# Varying a nanobody against Cas2

The nanobody in this series covered a mixed surface on the CRISPR-associated endoribonuclease Cas2. Strands of the target presented aromatic and aliphatic side chains alongside an arginine, while the neighbouring helices supplied acidic residues. All structures and binding effects described here were computed rather than measured, so however plausible, they remain predictions.

Target sequence: MYDEHYTRLNQYRSLWILVFFDLPTETRKERKIASEFRKKLLDDGFSMFQFSIYIRFCASRENAEVHTKRIRNSLPEHGKIGVMQITDKQFGMMELFYGKKPVETDKPSQQLELF

Starting nanobody: EVQLVESGGRLVRTGGSLRLSCAASGLPADSYSSSWFRQAPGKEREVVADIALRSGSAWHADFVKGRFTISRDNAKNTVYLQMNSLKPEDTAVYYCARQGTVRGQVGNHWGQGTQVTVSS

This is the structural model for those sequences.
């Protein structure tokens, strides 16, 4: 019930940007391009969710659009790249498993806050 | 256990300055982003500033540009908001939020808030 501790104004206005990609890595040049793309994401405040999936919290739509534009301006020439935004409420509804064990993504920090 | 503790909010006069701090514990210093946001009574929450902790790259909302500066000190696991030329419209509870990894999970964390009141 973490989501019930958020105010509706916060959890529907805060966004996560998800970037997921499948880039070619057969050659040294391709591996360097992929490495540089991941570095650009990390330098812009994304964190690795899992290999080839990166996420970033943005406290407003304006902020999320800034970061999304940066991604569009940094796209590698080849590969599949998806970019989507989801609300913080939707992110908190995500079920995560390590094997069959559920993993808590939001509970400890949200319980310490008024949201 | 993750904790974010905001501090530094108080009553100040118009034109004054404050520095807010957000000290983190239970999060690695390699958390990828942090932001300050504020909420005044009866108003929607709004983001004030954002920083990529790895690079120090910062963004500030237009309504605070030139007056507020977000910064970080990774050695202290602390993010700051320097607020100059304060106006009564800046009166709000200020919160920090921190993206980071805890036990292999990426999550969003935020503190209890600190009250800033700017008097005429």
């Amino acid at each position: 019930m973490y989501d019930e501790h958020y105010t509706r104004l916060n959890q529907y206005r805060s966004l996560w940007i998800l970037v997921f990609f499948d880039l070619p890595t057969e050659t040294r040049k391709e591996r360097k391009i992929a490495s540089e793309f991941r570095k650009k994401l990390l330098d812009d405040g994304f964190s690795m969710f899992q290999f080839s999936i990166y996420i970033r919290f943005c406290a407003s739509r304006e902020n999320a659009e800034v970061h999304t534009k940066r991604i569009r301006n940094s796209l590698p020439e080849h590969g599949k790249i998806g970019v989507m935004q989801i609300t913080d409420k939707q992110f908190g509804m995500m079920e995560l498993f390590y094997g069959k064990k559920p993993v808590e993504t939001d509970k400890p920090s949200q319980q310490l806050e008024l949201f | 256990e993750v904790q974010l503790v905001e501090s530094g909010g108080r009553l100040v006069r118009t034109g004054g300055s404050l520095r807010l701090s957000c000290a983190a514990s239970g999060l690695p210093a390699d958390s990828y982003s942090s932001s300050w946001f504020r909420q005044a009574p009866g108003k929607e929450r709004e983001v004030v500033a954002d920083i990529a902790l790895r690079s120090g790259s910062a963004w500030h909302a237009d309504f605070v540009k030139g007056r507020f500066t977000i910064s970080r000190d990774n050695a202290k696991n602390t993010v700051y908001l320097q607020m100059n030329s304060l106006k009564p419209e800046d009166t709000a509870v200020y919160y920090c939020a921190r993206q980071g990894t805890v036990r292999g999970q990426v999550g969003n964390h935020w503190g209890q808030g600190t009250q800033v009141t700017v008097s005429s």

Residues are numbered sequentially along each chain, without an antibody numbering scheme. In the starting model, the binder's CDR2 loop met target D43, D44 and R56, CDR1 lay against target G45 and S47, and CDR3 covered target W16, I55 and F57. Framework residues extended the interface. Each step applied substitutions to the running best, and they were carried forward only if the prediction improved.

## Step 1: Q105F + V106Y

Q105F + V106Y, both in CDR3, left predicted binding about the same. Binder F105 kept the glutamine's contact with target T105 but lost its packing against L96 and hydrogen bond to Y98. Binder Y106 retained target I55, exchanging W16 for F49, F91 and a hydrogen bond to the M48 backbone. Gains and losses may have cancelled, and the starting design remained the running best.

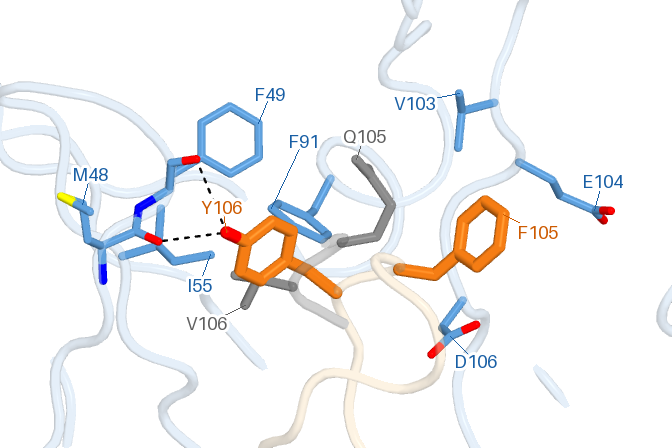
V106Y and Q105F are shown with old side chains in gray, new ones in orange, and target residues including M48, F49, I55 and F91 in blue. Dashes in these pictures mark polar contacts in a single prediction; the discussion ignores those that don't recur across predictions.

## Step 2: Y32F + S55P

Y32F + S55P was predicted to destabilize the complex. Binder Y32 had rested against target S47, and binder S55 had hydrogen-bonded to the backbone of target D43. The variant could not be placed reliably. Both substitutions removed a hydroxyl, and proline also restricts the backbone, but their effects could not be separated.

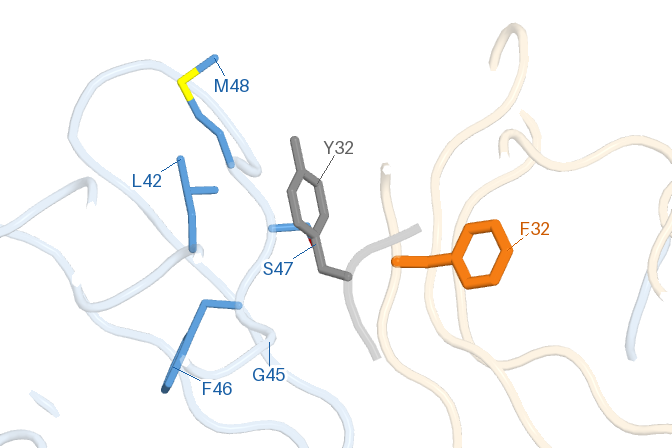
Y32F is laid onto the earlier pose beside target G45, F46 and S47.

## Step 3: R54K + Q105G

With R54K + Q105G, predicted affinity was lower. Binder R54 had formed a salt bridge with target D43 and leaned on L42, while binder Q105 had reached target L96, Y98 and T105. No dependable pose emerged. Lysine preserves charge but lacks arginine's broad guanidinium group, and glycine has no side chain, so either change could have been costly.

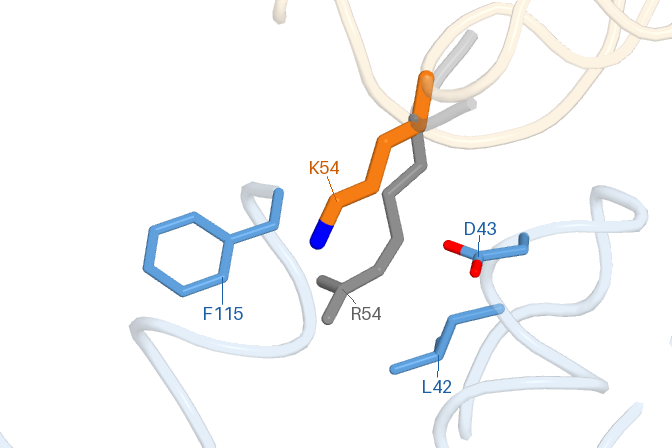
R54K appears with target L42, D43 and F115.

## Step 4: Y32G + H109Q

Y32G + H109Q was predicted to stabilize the complex, and the variant became the running best. Binder G32 only grazed target G45, F46 and S47, where tyrosine had packed against S47. Binder Q109 hydrogen-bonded to target D106, whereas histidine had lacked a steady partner, and binder W110 lost target E113. The benefit could have come from the new bond, reduced bulk in CDR1, or both.

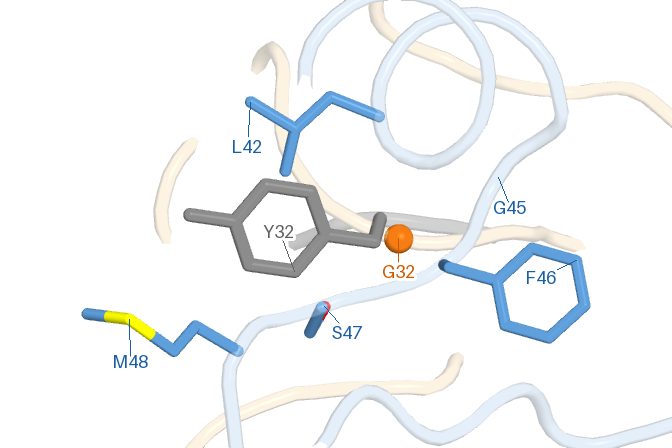
Y32G is shown near target G45, F46 and S47.

## Step 5: S35G + G107A

The S35G + G107A variant was predicted to bind worse. Binder S35 in CDR1 had brushed target A59, and binder G107 in CDR3 had brushed target W16 and F91. Neither replacement held a steady contact, and the nanobody shifted, bringing its W110 against target F57. These small contact changes did not explain the decline.

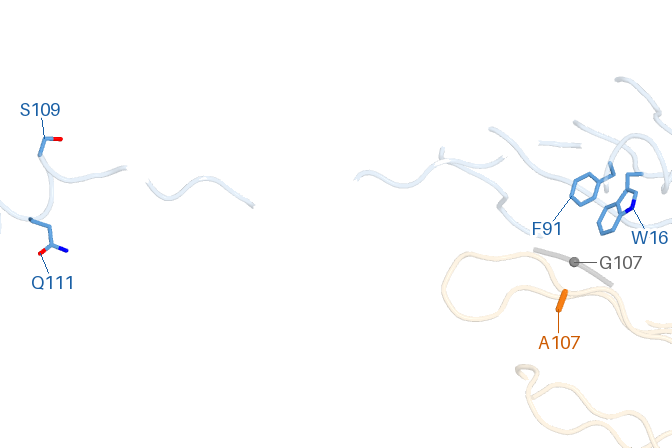
G107A appears with target W16, F91, S109 and Q111.

## Step 6: W59H + Q105H

Predicted affinity was essentially unchanged by W59H + Q105H, and neither was kept. In CDR2, W59 had covered target E62, N63 and V66, but the smaller histidine reached only V66 in a shifted pose. Binder Q105 had no steady contact in the running best, and H105 merely skimmed target L96.

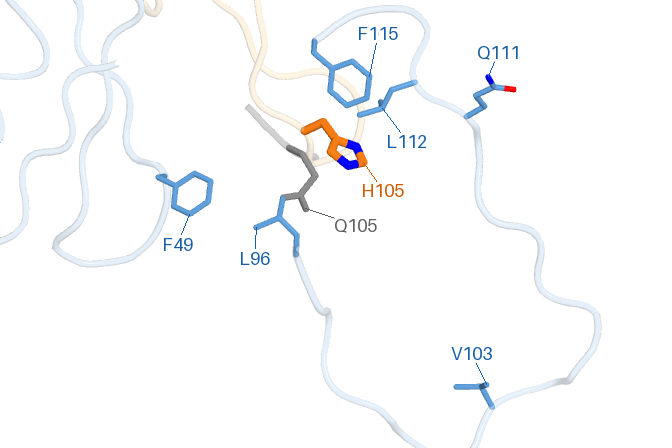
Q105H is shown among target residues including F49, L96 and V103.

## Step 7: S55Y + R103K

S55Y + R103K made predicted binding far weaker. Binder S55 had sat against target D43 and bonded to its backbone, whereas binder R103 had lacked a steady partner. The variant's pose was uncertain. A bulky ring may have been unable to replace the closely fitted serine, although the lysine could also have contributed.

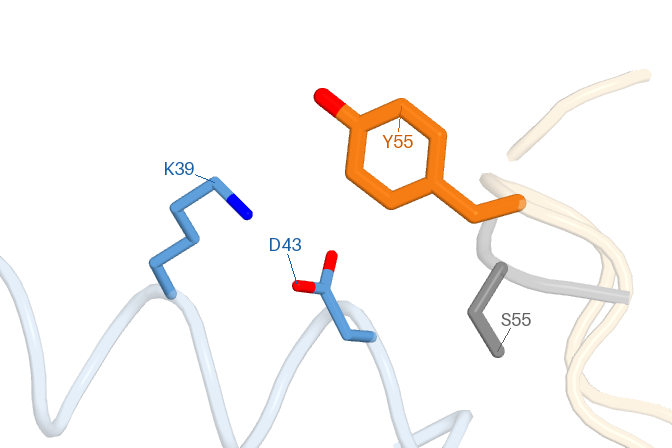
S55Y is shown beside target K39 and D43.

## Step 8: S55F + S57I

S55F + S57I was predicted to destabilize the complex severely. Phenylalanine could not supply the side-chain hydrogen bond from binder S55 to target D43, and binder S57 had only grazed target R70. No reliable pose was obtained. Proline, tyrosine and phenylalanine at position 55 had all accompanied losses, suggesting a preference for serine, though none was tested alone.

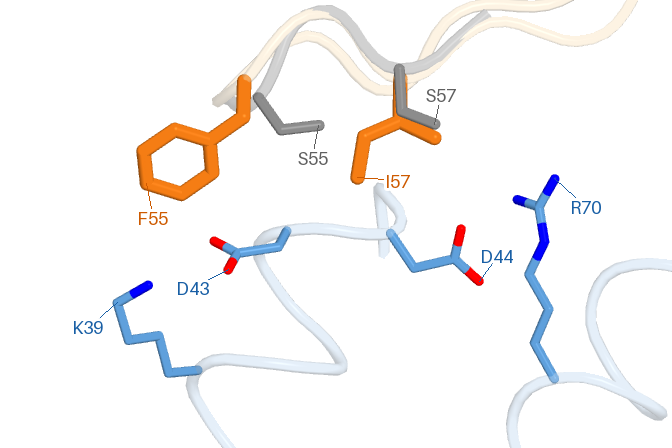
S55F and S57I appear with target K39, D43, D44 and R70.

## Step 9: A52F + R54E

Predicted affinity was much lower with A52F + R54E. Binder A52 had nestled against target D44, and binder R54 had paired with target D43. The model could not settle on a placement. Glutamate would plausibly be repelled by these aspartates, while phenylalanine might crowd the space that had held alanine's methyl group.

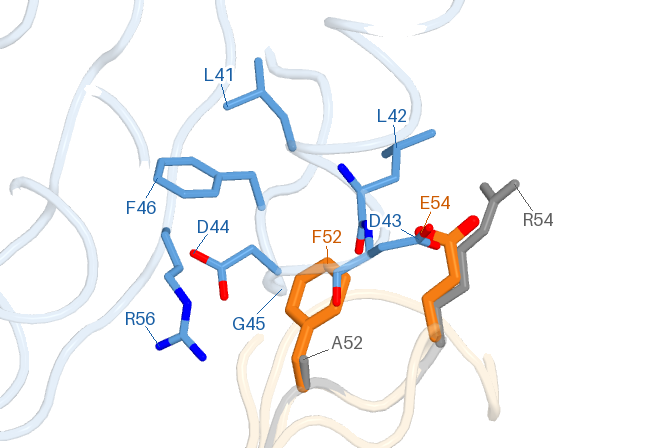
A52F and R54E are laid onto the earlier pose near target L42, D43, D44 and R56.

## Step 10: G107P + N108R

G107P + N108R was predicted to bind about as well as the running best and was not retained. Binder N108 had contacted target F57 and hydrogen-bonded to D88. In a shifted pose, arginine formed a salt bridge with target D88 and lay against W16, F57 and P108. Binder P107 lost glycine's faint contacts. The richer interactions of arginine thus came with no net predicted gain.

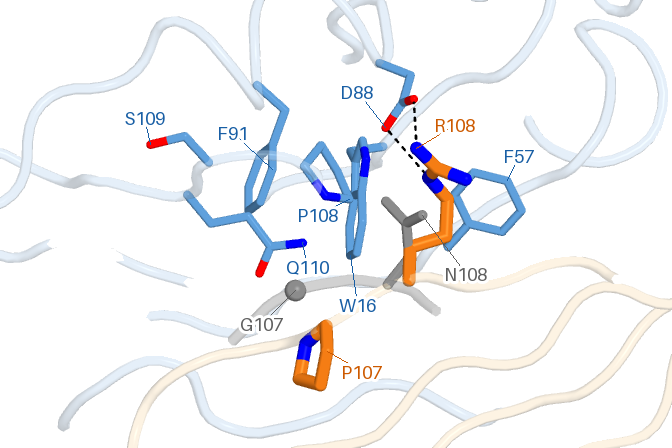
N108R and G107P are shown with target residues including W16, F57, D88 and P108.

## Step 11: A52D + R103Y

The A52D + R103Y variant was predicted to bind far worse. Binder A52 had touched target D44, while binder R103 had made no lasting contact. The new pose was unreliable, but aspartate may have brought unwelcome charge and bulk beside D44. Together with step 9, this suggested a preference for a small, neutral residue at 52, without isolating it.

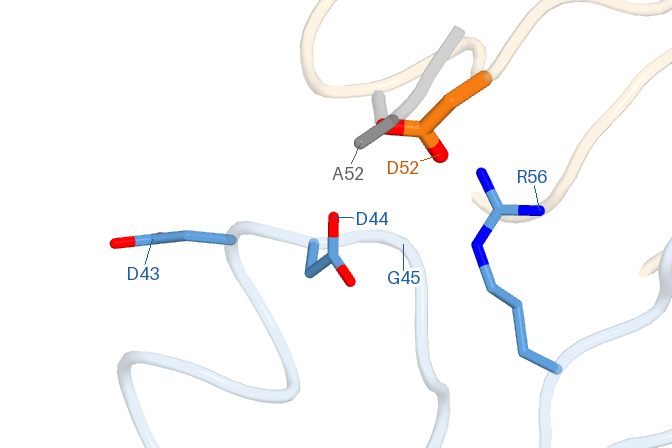
A52D appears beside target D43, D44, G45 and R56.

## Step 12: W59H

W59H alone made little difference to predicted binding and was set aside. Tryptophan's packing against target E62, N63 and V66 dwindled to a light touch on V66. The pose also shifted, separating binder D62 from the like-charged target E62. Reduced repulsion may have offset the lost packing, or that packing may have contributed little.

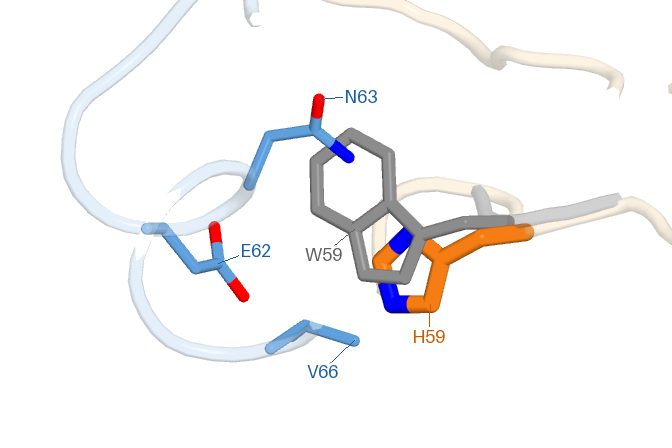
W59H is shown with target E62, N63 and V66.

## Step 13: S33W

Predicted binding was stronger with S33W, which joined the running best. This CDR1 serine had scarcely reached target G45, R56 and F57, whereas tryptophan packed against R56 and F57. The pose shifted, and binder Q99 lost contact with target W16. As a lone substitution, S33W accounted for the gain, probably because a broad indole ring suits both an aromatic neighbour and an arginine.

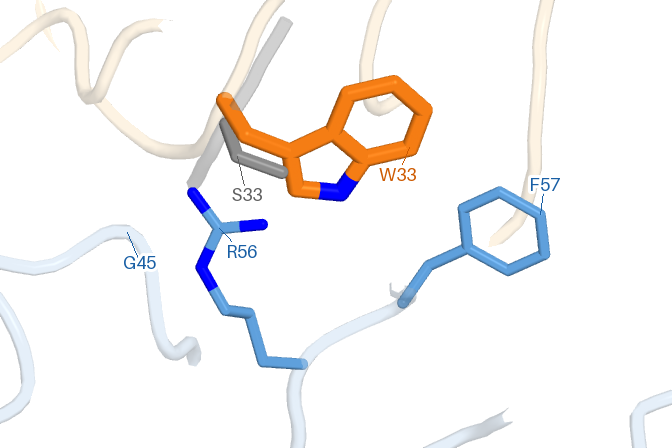
S33W appears with target G45, R56 and F57.

## Step 14: N108D

N108D was predicted to destabilize the complex greatly. In the running best, binder N108 lay against target F57 and F115, but the variant had no trustworthy pose. Because aspartate is nearly the same size as asparagine, the likely cause was a negative charge beside aromatic rings, or the loss of a hydrogen-bond donor. Arginine, tolerated in step 10, has neither drawback.

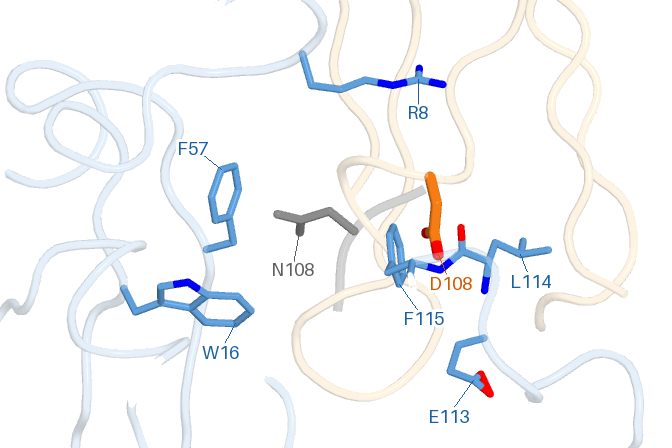
N108D is laid onto the earlier pose among target residues including W16, F57 and F115.

## Step 15: G32Y + N108W

G32Y + N108W gave far lower predicted affinity. Binder G32 had made glancing contact with target G45, and binder N108 had rested on target F57 and F115. The variant could not be positioned with confidence. Restoring tyrosine reversed part of step 4, and tryptophan added rigid bulk, so crowding at either site was possible.

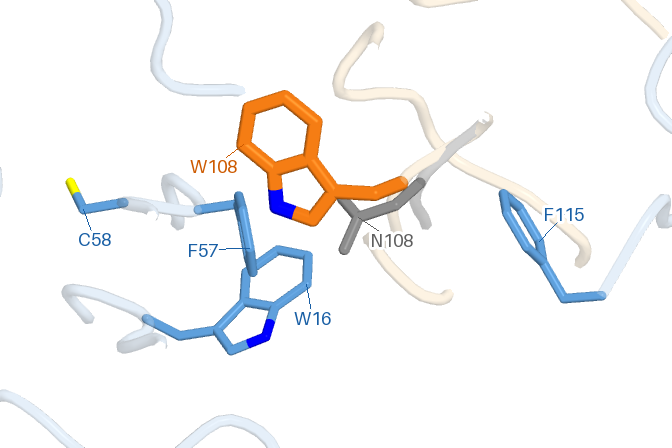
N108W is laid onto the earlier pose near target W16, F57, C58 and F115.

## Step 16: W33L + R54I

With W33L + R54I, predicted binding was much weaker. Binder W33 had covered target R56 and F57, and binder R54 had engaged target L42 and D43. The new contacts were uncertain, but leucine lacks a flat aromatic face and isoleucine cannot form a salt bridge. Either loss could have mattered.

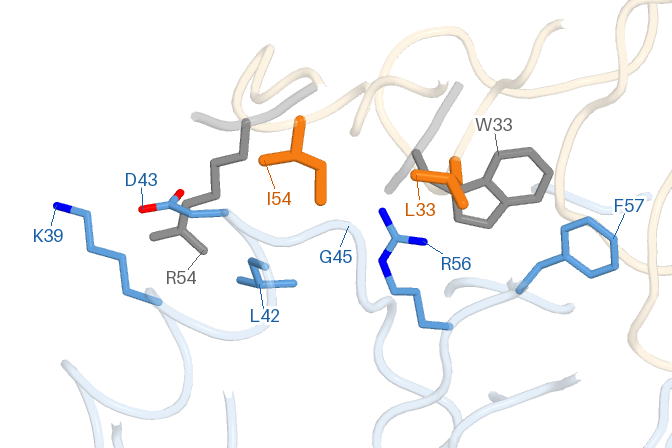
W33L and R54I are shown with target residues including L42, D43, R56 and F57.

## Step 17: Q99L + V106M

Q99L + V106M was predicted to bind better, and both were kept. Binder L99 traded glutamine's hydrogen bond to target S47 for packing against W16 and I55, previously covered by binder V106. Binder M106 reached target F49, F91 and L96, and its backbone hydrogen-bonded to target R8. Together, the pair probably covered the hydrophobic surface more fully.

As the pose shifted, binder W33 gained target W16, binder V47 gained target F57, and the backbone of binder R45 bonded to target N10. Binder F37 and W59 lost target A59 and V66, respectively.

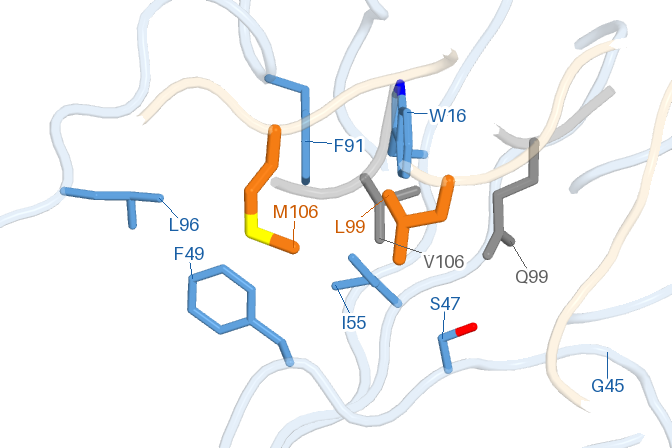
V106M and Q99L appear with target residues including W16, F49, I55, F91 and L96.

## The final design

The best design overall carried Y32G + S33W + Q99L + V106M + H109Q and was predicted to bind far better than the start, with a confidently modelled interface.

Final sequence: EVQLVESGGRLVRTGGSLRLSCAASGLPADSGWSSWFRQAPGKEREVVADIALRSGSAWHADFVKGRFTISRDNAKNTVYLQMNSLKPEDTAVYYCARLGTVRGQMGNQWGQGTQVTVSS

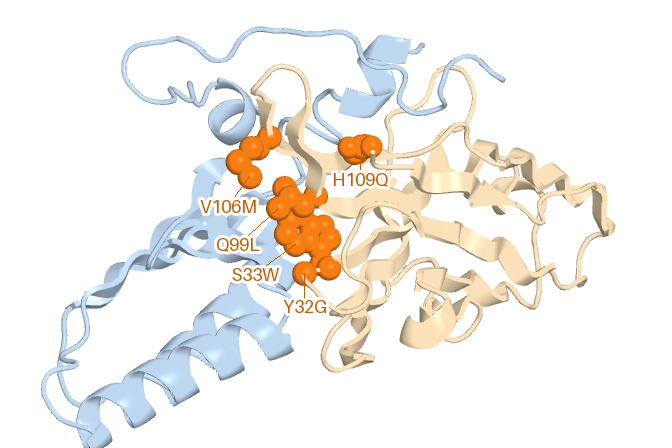
The whole final complex shows the target in pale blue and the binder in pale orange, with side chains that differ from the start as orange spheres.

## What this target wants from a binder

Over the target's strands, the predictions favored hydrophobic coverage. The clearest evidence was for tryptophan at binder position 33, against target R56 and F57. Leucine at 99 and methionine at 106 were favored as a pair, spanning target W16, I55, F49, F91 and L96. Glycine at 32 and glutamine at 109 were likewise supported only together.

Around target D43 and D44, the predictions favored the original CDR2 residues: a small alanine at 52, a positive arginine at 54 and a hydrogen-bonding serine at 55, although all their replacements were tested in pairs. Salt bridges from binder D50 to target R56 and binder E44 to target R13 appeared in both the starting and final models but were never probed. Binder position 59 accepted either tryptophan or histidine.

The predictions argued most directly against aspartate at binder position 108, where asparagine served and arginine was tolerated alongside G107P. More tentatively, they favored avoiding bulk or negative charge at 52, any loss of arginine at 54, proline or aromatic rings at 55, and large aromatic residues at 32 and 108 together.